Student: The target is phage tail assembly chaperone protein E (also called 41 or 14) from Hyphomicrobiales, possibly just one domain of it.

Target sequence: MFTRTKTRTVHFDAPFTLTGLEGVHPPGDYQVQDDEEQITGISWLAYRRVATAIEVVAGKKTSLIGIDPSELDAALELDRVLAGQESPNTTH

Starting minibinder: SEITPSVPLENKNAKVKKMKADGVKVSLDKVRVKDGIATFSVTNVYYVELKLTDGTYIDVELPPQ

Predicted complex (target, then binder):
Amino acid sequence: MFTRTKTRTVHFDAPFTLTGLEGVHPPGDYQVQDDEEQITGISWLAYRRVATAIEVVAGKKTSLIGIDPSELDAALELDRVLAGQESPNTTH
Amino acid sequence: SEITPSVPLENKNAKVKKMKADGVKVSLDKVRVKDGIATFSVTNVYYVELKLTDGTYIDVELPPQ
């Protein structure tokens, strides 16, 4: 198989926005899908990410919205830093 | 024991900007890019994420060591 989709869960402690999403989304766990192409001709299983999308809920509807993985990583890093400054307790 | 995986890059001018090993950011001291091939050294690591300077990501799965 030359392509695959991998799902991972990310967590936001605070409300967030991303390019491609309408408005501000609440804190919580979100499913992220990475579409990947396999890199062949090597001894290791390696994949190149070609698209990233986040699942968001609006009312009773779940939508899968394309996003920039670099922007997502930066947003998650900022969220983690700010959560450490304001509320170091991780039991919420 | 240490292993040294290599992966080809589609962009010959790209370099590795960030590396995570099993979800933890690690030093780039043992990462080299030459002739469009990224080479890196890890010990007891199952999953490596490379973020490249061109904004792309490569995910590498390694066998049990």
């Amino acid at each position: 198989m030359f392509t695959r989709t991998k799902t991972r869960t990310v967590h936001f402690d605070a409300p967030f926005t991303l390019t491609g999403l309408e408005g501000v989304h609440p804190p919580g766990d979100y499913q992220v899908q990475d579409d990947e192409e396999q890199i062949t001709g090597i001894s290791w299983l390696a994949y190149r990410r070609v698209a990233t999308a986040i699942e968001v809920v609006a009312g009773k509807k779940t939508s899968l919205i394309g996003i920039d993985p670099s922007e997502l990583d930066a947003a998650l890093e900022l969220d983690r830093v700010l959560a450490g400054q304001e509320s170091p307790n991780t039991t919420h | 024991s240490e292993i040294t995986p290599s992966v080809p890059l589609e962009n010959k001018n790209a370099k590795v900007k960030k590396m995570k090993a099993d979800g933890v950011k690690v030093s780039l001291d043992k990462v080299r890019v030459k002739d469009g091939i990224a080479t890196f050294s890890v010990t007891n690591v199952y999953y490596v994420e490379l973020k490249l300077t061109d904004g792309t990501y490569i995910d590498v799965e390694l066998p049990p060591q």

Tutor: All structures and outcomes here are computed predictions about the binding interface, not measurements.

Student: The first candidate is E61Y. What does the binder's E61 touch, and how does the swap fare?

Tutor: E61 forms a salt bridge with the target's R4 and a backbone hydrogen bond with its L45. The swap is predicted to bind worse. Tyrosine keeps the backbone bond, hydrogen-bonds to the target's R4 and K6, and rests against its L45 and Y47. Those additions probably cannot replace a negative charge beside two basic residues, so the starting sequence remains the working design.

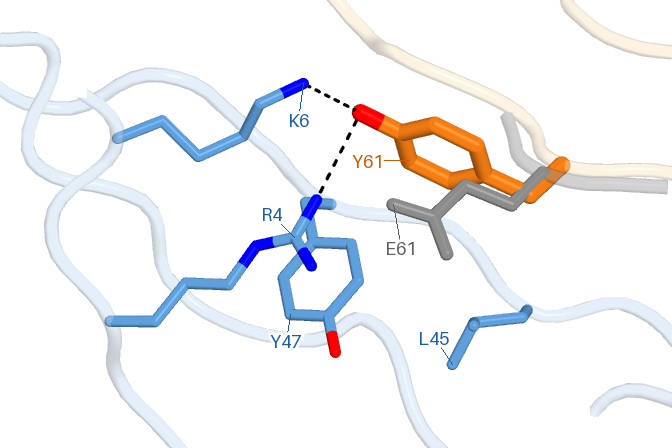
Close-up of E61Y near R4, K6, L45 and Y47, with the old side chain gray, the new one orange and target residues blue. Dashes in these pictures mark polar contacts in a single prediction; the text counts only contacts that most of the models share.

Student: What about S6M?

Tutor: The binder's S6 only grazes the target's I42 and W44. Methionine is expected to hurt. It makes no more contact than serine, while the binder's K51 loses a hydrogen bond to target S70 and its P63 loses contact with target W44. The binder may sit a little differently, but the local contacts don't explain why.

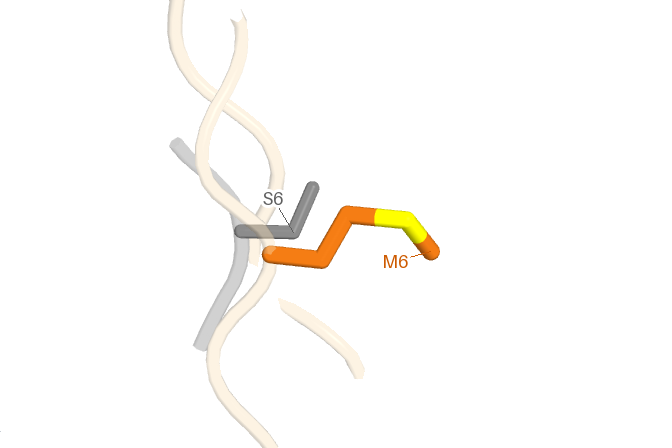
Close-up of S6M, with no target residue near enough to be drawn.

Student: And E10W?

Tutor: E10, in a binder loop, lies against the target's R48 and forms a salt bridge with it. This candidate is a poorer predicted binder. Tryptophan still leans on R48 without the bridge, and binder D59 gains contact with target E36. One swap cannot tell us whether the lost charge or the added bulk is responsible.

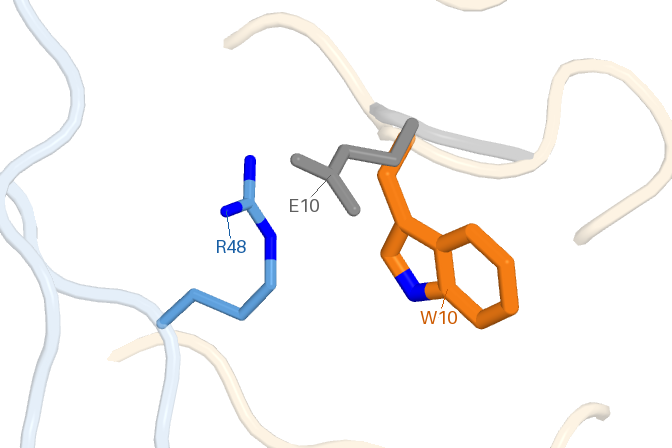
Close-up of E10W with the target's R48.

Student: Suppose E49R, E61D and L62W come together.

Tutor: The binder's E49 pairs with target R49, though it also sits near the like-charged D73. E61 pairs with target R4, and L62 rests on target W44. The combination is computed to be highly unfavorable, and no reliable bound structure emerges. Arginine might repel the target's R49, and aspartate might fall short of R4, but no single swap can be blamed.

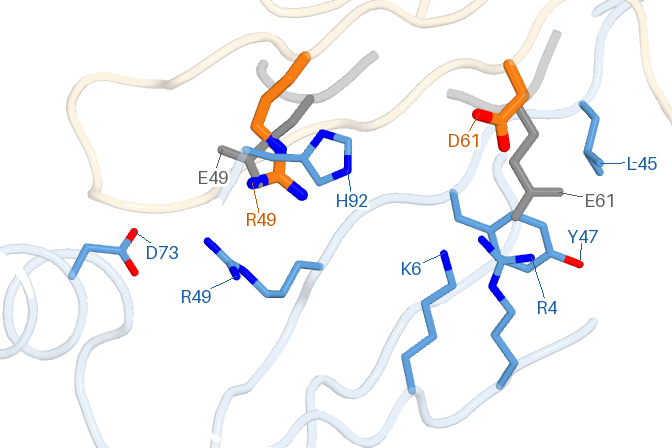
Close-up of E61D and E49R, with target residues including R4, K6, R49 and D73.

Student: How about P5E, D59E and L62F?

Tutor: The binder's P5 and L62 both contact target W44. Its D59 makes a backbone hydrogen bond with target Y47 and a salt bridge with R49, near the acidic E36. This set is predicted to bind far worse, with no trustworthy placement on the target. Disturbing two partners of W44 could be costly, though the D59 swap may also contribute.

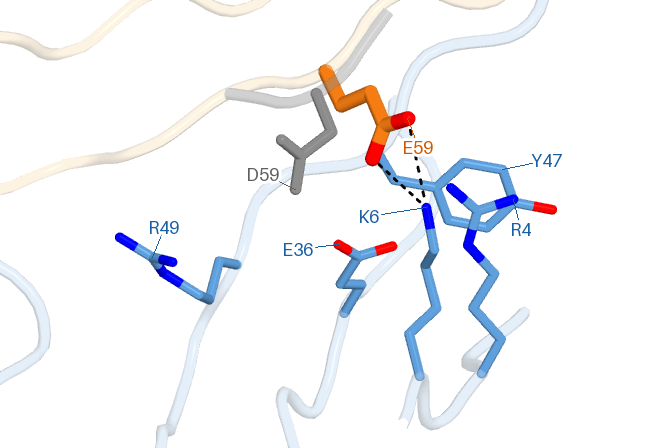
Close-up of D59E, with target residues including E36, Y47 and R49.

Student: What happens with E10R, Y47L and Y57F?

Tutor: E10 is the partner of target R48, and the binder's own Y47 has no stable contact with the target. Its Y57 bonds backbone to backbone with target R49 and lies against R49, P69 and S70. Together the swaps are predicted to bind better, and all three enter the working design.

R10 bridges to target E37 while still touching the like-charged R48, and L47 stays clear of the target. F57 keeps the tyrosine's contacts and adds target D73. Binder K51 gives up its hydrogen bond to S70 for packing and a salt bridge with D73. The new charge pairs may help, but the credit belongs to the set.

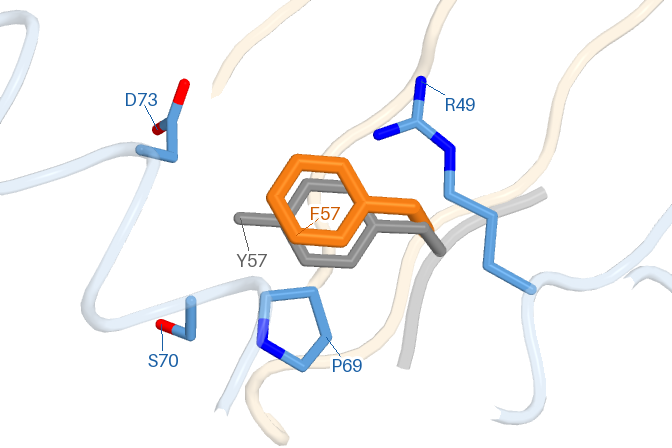
Close-up of Y57F with the target's R49, P69, S70 and D73.

Student: How does E61Y do on this new working design?

Tutor: E61 still has its bridge to target R4 and its backbone bond to L45. Here the swap is expected to hurt badly. Tyrosine makes the same contacts as before, and the binder's P8 and I58 gain contacts with target R48. However, binder K18 loses a salt bridge to target D73, E49 loses its bridge to target R49, and K51 no longer packs against D73. Losing the charge at 61 seems to unsettle distant parts of the interface too.

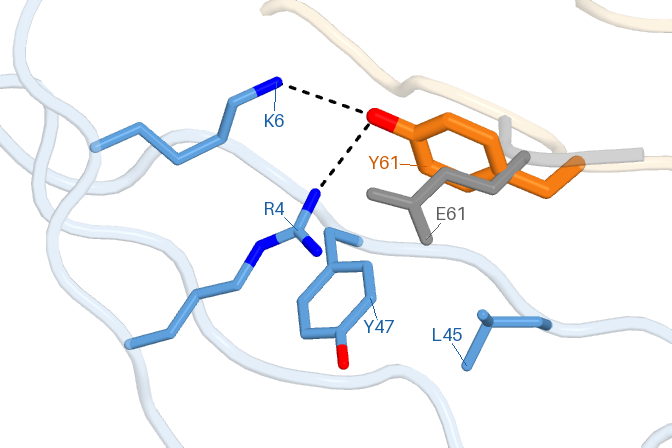
Close-up of E61Y with the target's R4, K6, L45 and Y47.

Student: What about F57M alone?

Tutor: The binder's F57 covers the target's R49, P69, S70 and D73, and shares a backbone bond with R49. Methionine makes a much poorer predicted binder, one that cannot be placed with confidence. Hydrophobic character alone appears insufficient. This patch probably suits a flat, rigid ring better than a flexible chain.

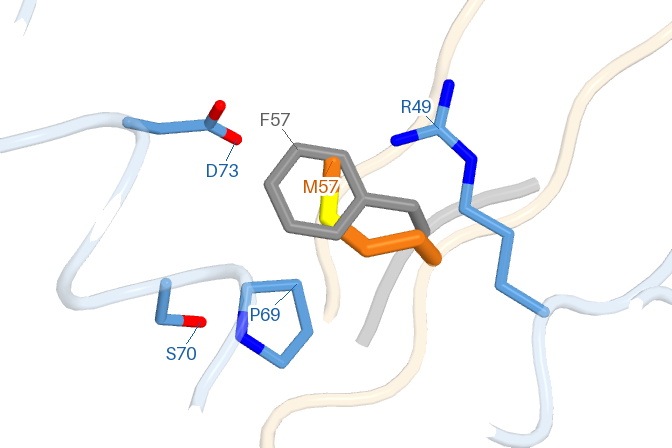
Close-up of F57M with the target's R49, P69, S70 and D73.

Student: And F57M together with P5L and D59Y?

Tutor: Besides the ring at 57, that replaces the binder's P5, which sits on target W44, and D59, which bonds to target Y47 and R49. The trio is computed to be strongly unfavorable and gives no dependable complex. F57M did that by itself, so we learn little about the other two.

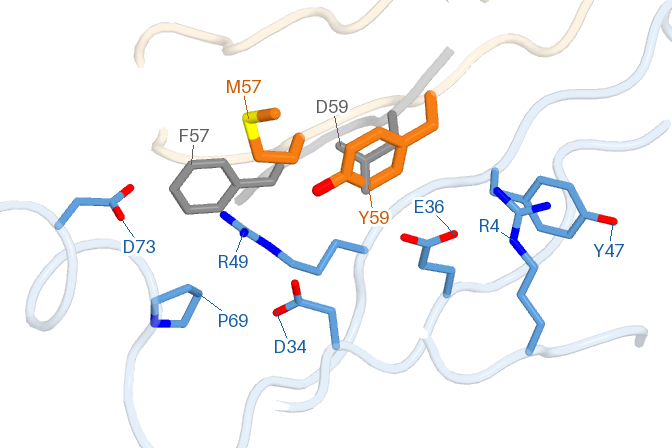
Close-up of D59Y and F57M, with target residues including E36, Y47, R49, P69 and D73.

Student: Then what does P5L do by itself?

Tutor: P5 lies in a binder loop, against the ring of target W44. Leucine is predicted to bind much worse, again without a credible bound arrangement. Proline restricts the backbone and stacks well on aromatic rings, and either property could be what holds this loop against W44.

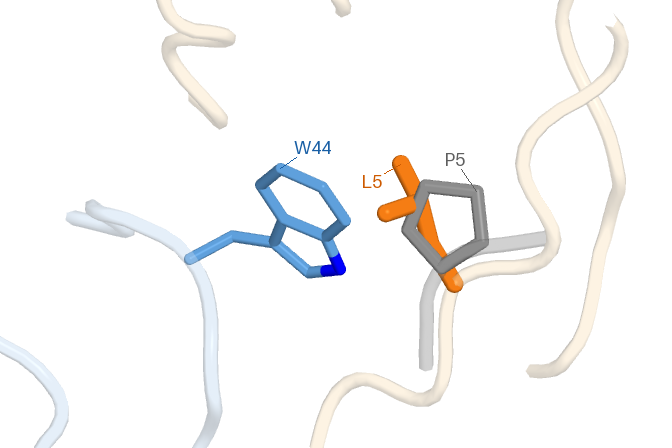
Close-up of P5L with the target's W44.

Student: What about G55N?

Tutor: The binder's G55 just brushes S70, on a target helix. Asparagine is expected to help, and it joins the working design. It packs against S70 and hydrogen-bonds to it. The likely gain comes from giving a small polar residue a partner where glycine had no side chain to offer.

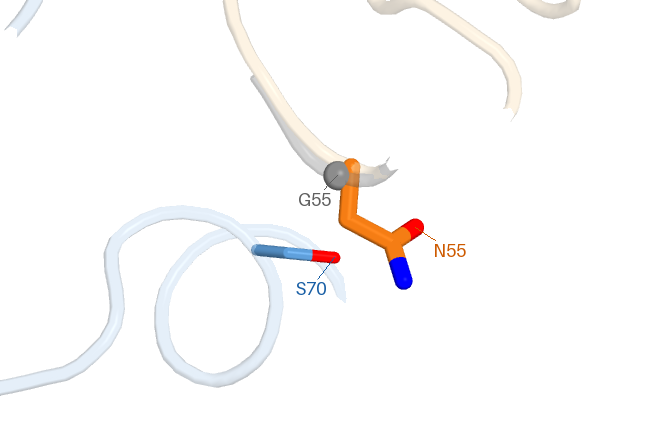
Close-up of G55N with the target's S70.

Student: How does R10G fare?

Tutor: The binder's R10 bridges to target E37 and lies along R48. Predicted binding is about the same with glycine, so the working design keeps R10. G10 hardly reaches R48, but binder L9 gains a backbone hydrogen bond to it, and V7 settles against target I42. Those contacts may compensate, or the bridge may be worth little. Since glycine is tolerated, the earlier cost of tryptophan may have come from its bulk.

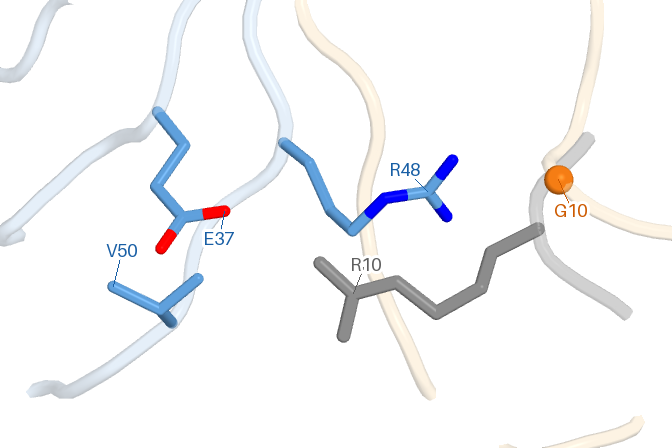
Close-up of R10G with the target's E37, R48 and V50.

Student: And E61F?

Tutor: That replaces the glutamate that pairs with target R4 and bonds to the L45 backbone. The result is a far poorer predicted binder, with no convincing bound structure. Phenylalanine offers the target's R4 and K6 neither a charge nor even tyrosine's hydroxyl, which fits a preference for an acid here.

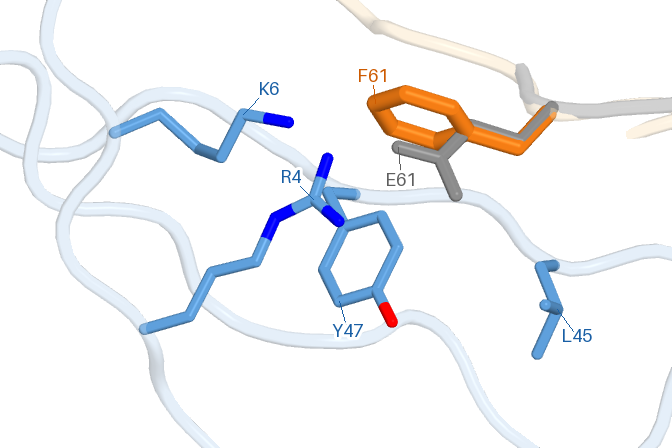
Close-up of E61F laid onto the earlier design's pose, with the target's R4, K6, L45 and Y47.

Student: Suppose we combine P8K, K25Q and E61Q.

Tutor: The binder's P8 nestles against target I39 and I42, while K25 bridges to target E77 and E61 to R4. This combination is expected to hurt a great deal. K8 has a backbone hydrogen bond to target R48 but lacks the hydrophobic contacts, and Q25 has no lasting partner. Q61 keeps the backbone bond and packs against L45, without the bridge. Two charge pairs and a nonpolar contact vanish at once, so their costs cannot be separated.

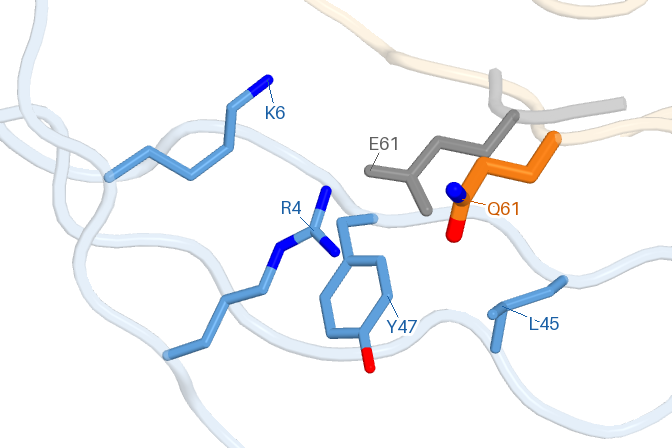
Close-up of E61Q with the target's R4, K6, L45 and Y47.

Student: What about R10M, K51I and F57V?

Tutor: The binder's R10 contacts target E37 and R48. K51 touches target S70 and bridges to D73, and F57 spans the neighboring patch around R49 and P69. These swaps are computed to be very unfavorable, leaving the binder's position uncertain. Losing the ring is a plausible cause, given F57M, but the lysine's bridge goes too and neither change is isolated.

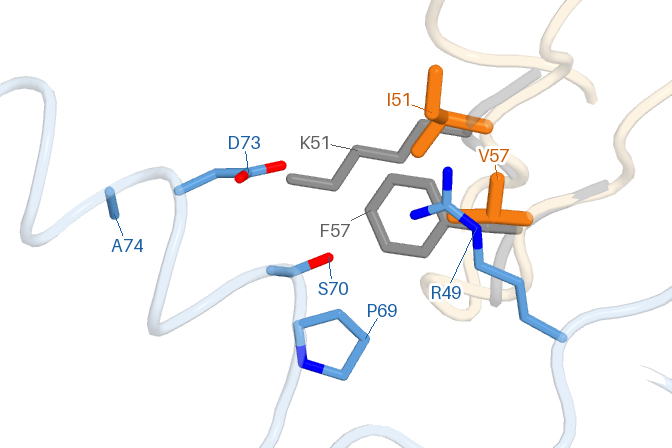
Close-up of F57V and K51I with the target's R49, P69, S70, D73 and A74.

Student: How about V60W?

Tutor: V60, on the binder strand that pairs with the target, only skims the target's W44, L45 and A46. Tryptophan gives a better predicted binder and is carried into the working design. W60 packs against W44, probably because the large ring spans a gap that valine could not. Binder E49 also presses against target R49, and D59 against E36, although E49 now lies near the like-charged D73.

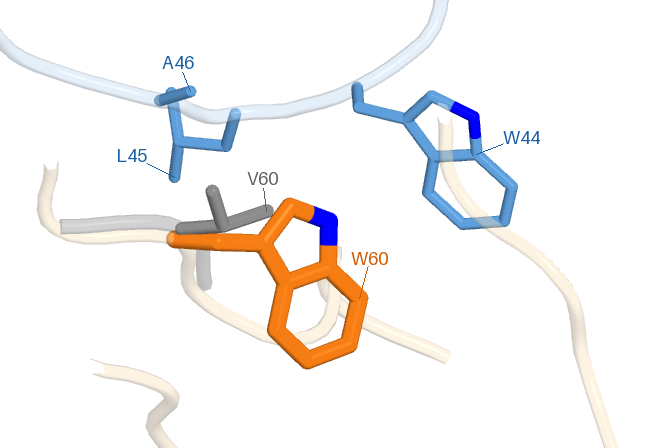
Close-up of V60W with the target's W44, L45 and A46.

Student: What do I37K, F57Y and W60I do together?

Tutor: The binder's I37 has no regular target contact, F57 covers the patch around target P69, and W60 lies on W44. The set is predicted to bind far worse. K37 stays away from the target, Y57 trades packing against D73 for a hydrogen bond, and I60 makes only glancing contact, as valine did. Binder K51 regains its bond to target S70 and L62 touches W44, but the packing of E49 on R49, K51 on D73 and D59 on E36 is lost. Giving up the tryptophan probably contributes, though the other swaps may share the cost.

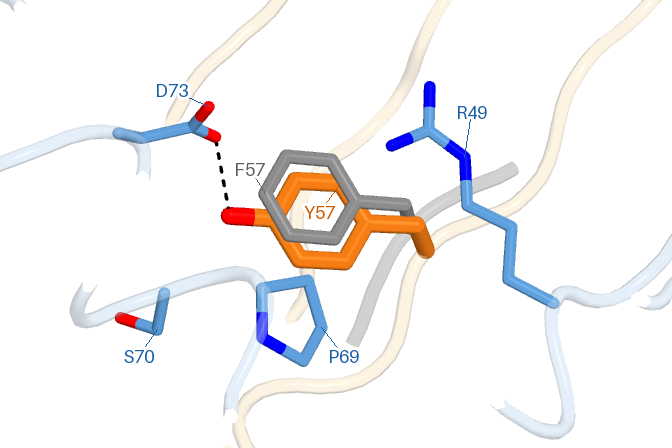
Close-up of F57Y with the target's R49, P69, S70 and D73.

Student: And R10E?

Tutor: The binder's R10 pairs with target E37 while lying beside R48. Reversing the charge is computed to be roughly neutral, so R10 stays. E10 bridges to R48 but sits near the acidic E37, and binder D59 loses its packing on target E36. Either charge apparently meets one attraction and one repulsion. This also suggests that E10R was not the main source of the earlier three-swap gain.

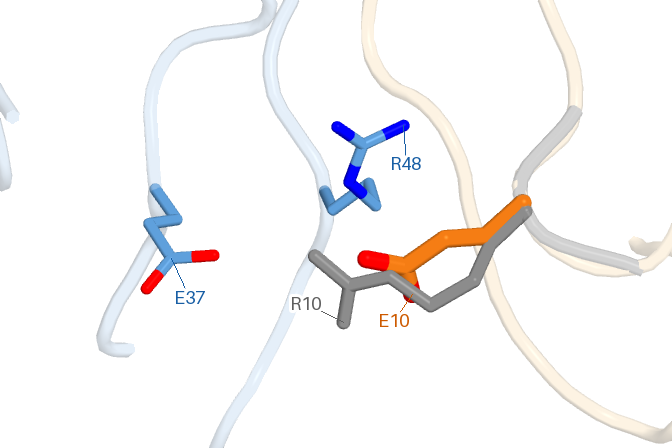
Close-up of R10E with the target's E37 and R48.

Student: Which design comes out best overall?

Tutor: The one carrying E10R, Y47L, G55N, Y57F and V60W. It is predicted to bind far better than the start, and its modelled interface is confident.

Final sequence: SEITPSVPLRNKNAKVKKMKADGVKVSLDKVRVKDGIATFSVTNVYLVELKLTDNTFIDWELPPQ

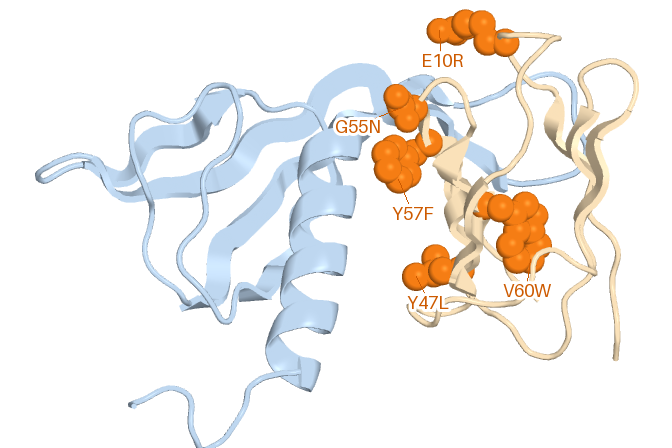
The whole final complex, with the target pale blue, the binder pale orange and side chains that differ from the start as orange spheres.

Student: So what does this target want from a binder?

Tutor: The predictions favor a binder strand whose positions 57, 59 and 61 bond to the backbone of the target's R49, Y47 and L45. Along it, they favor an aromatic ring at 57, phenylalanine in the best design, and glutamate at 61 facing target R4 and K6. Tryptophan at 60 and proline at 5 suit the target's W44, which binder I3 and P63 also touch, and asparagine at 55 suits target S70.

The best design also sets P8 and I58 against target I39, the acids E49 and D59 against target R49, and K18, K25 and K51 against the acidic D73 and E77. None of these was swapped alone, so their individual value is less certain. Position 10 accepts either charge or glycine.

The predictions argue against removing the charge at 61, the ring at 57 or the proline at 5, and against tryptophan at 10 or methionine at 6. They favor a larger side chain where it reaches a suitable partner without giving up an important contact.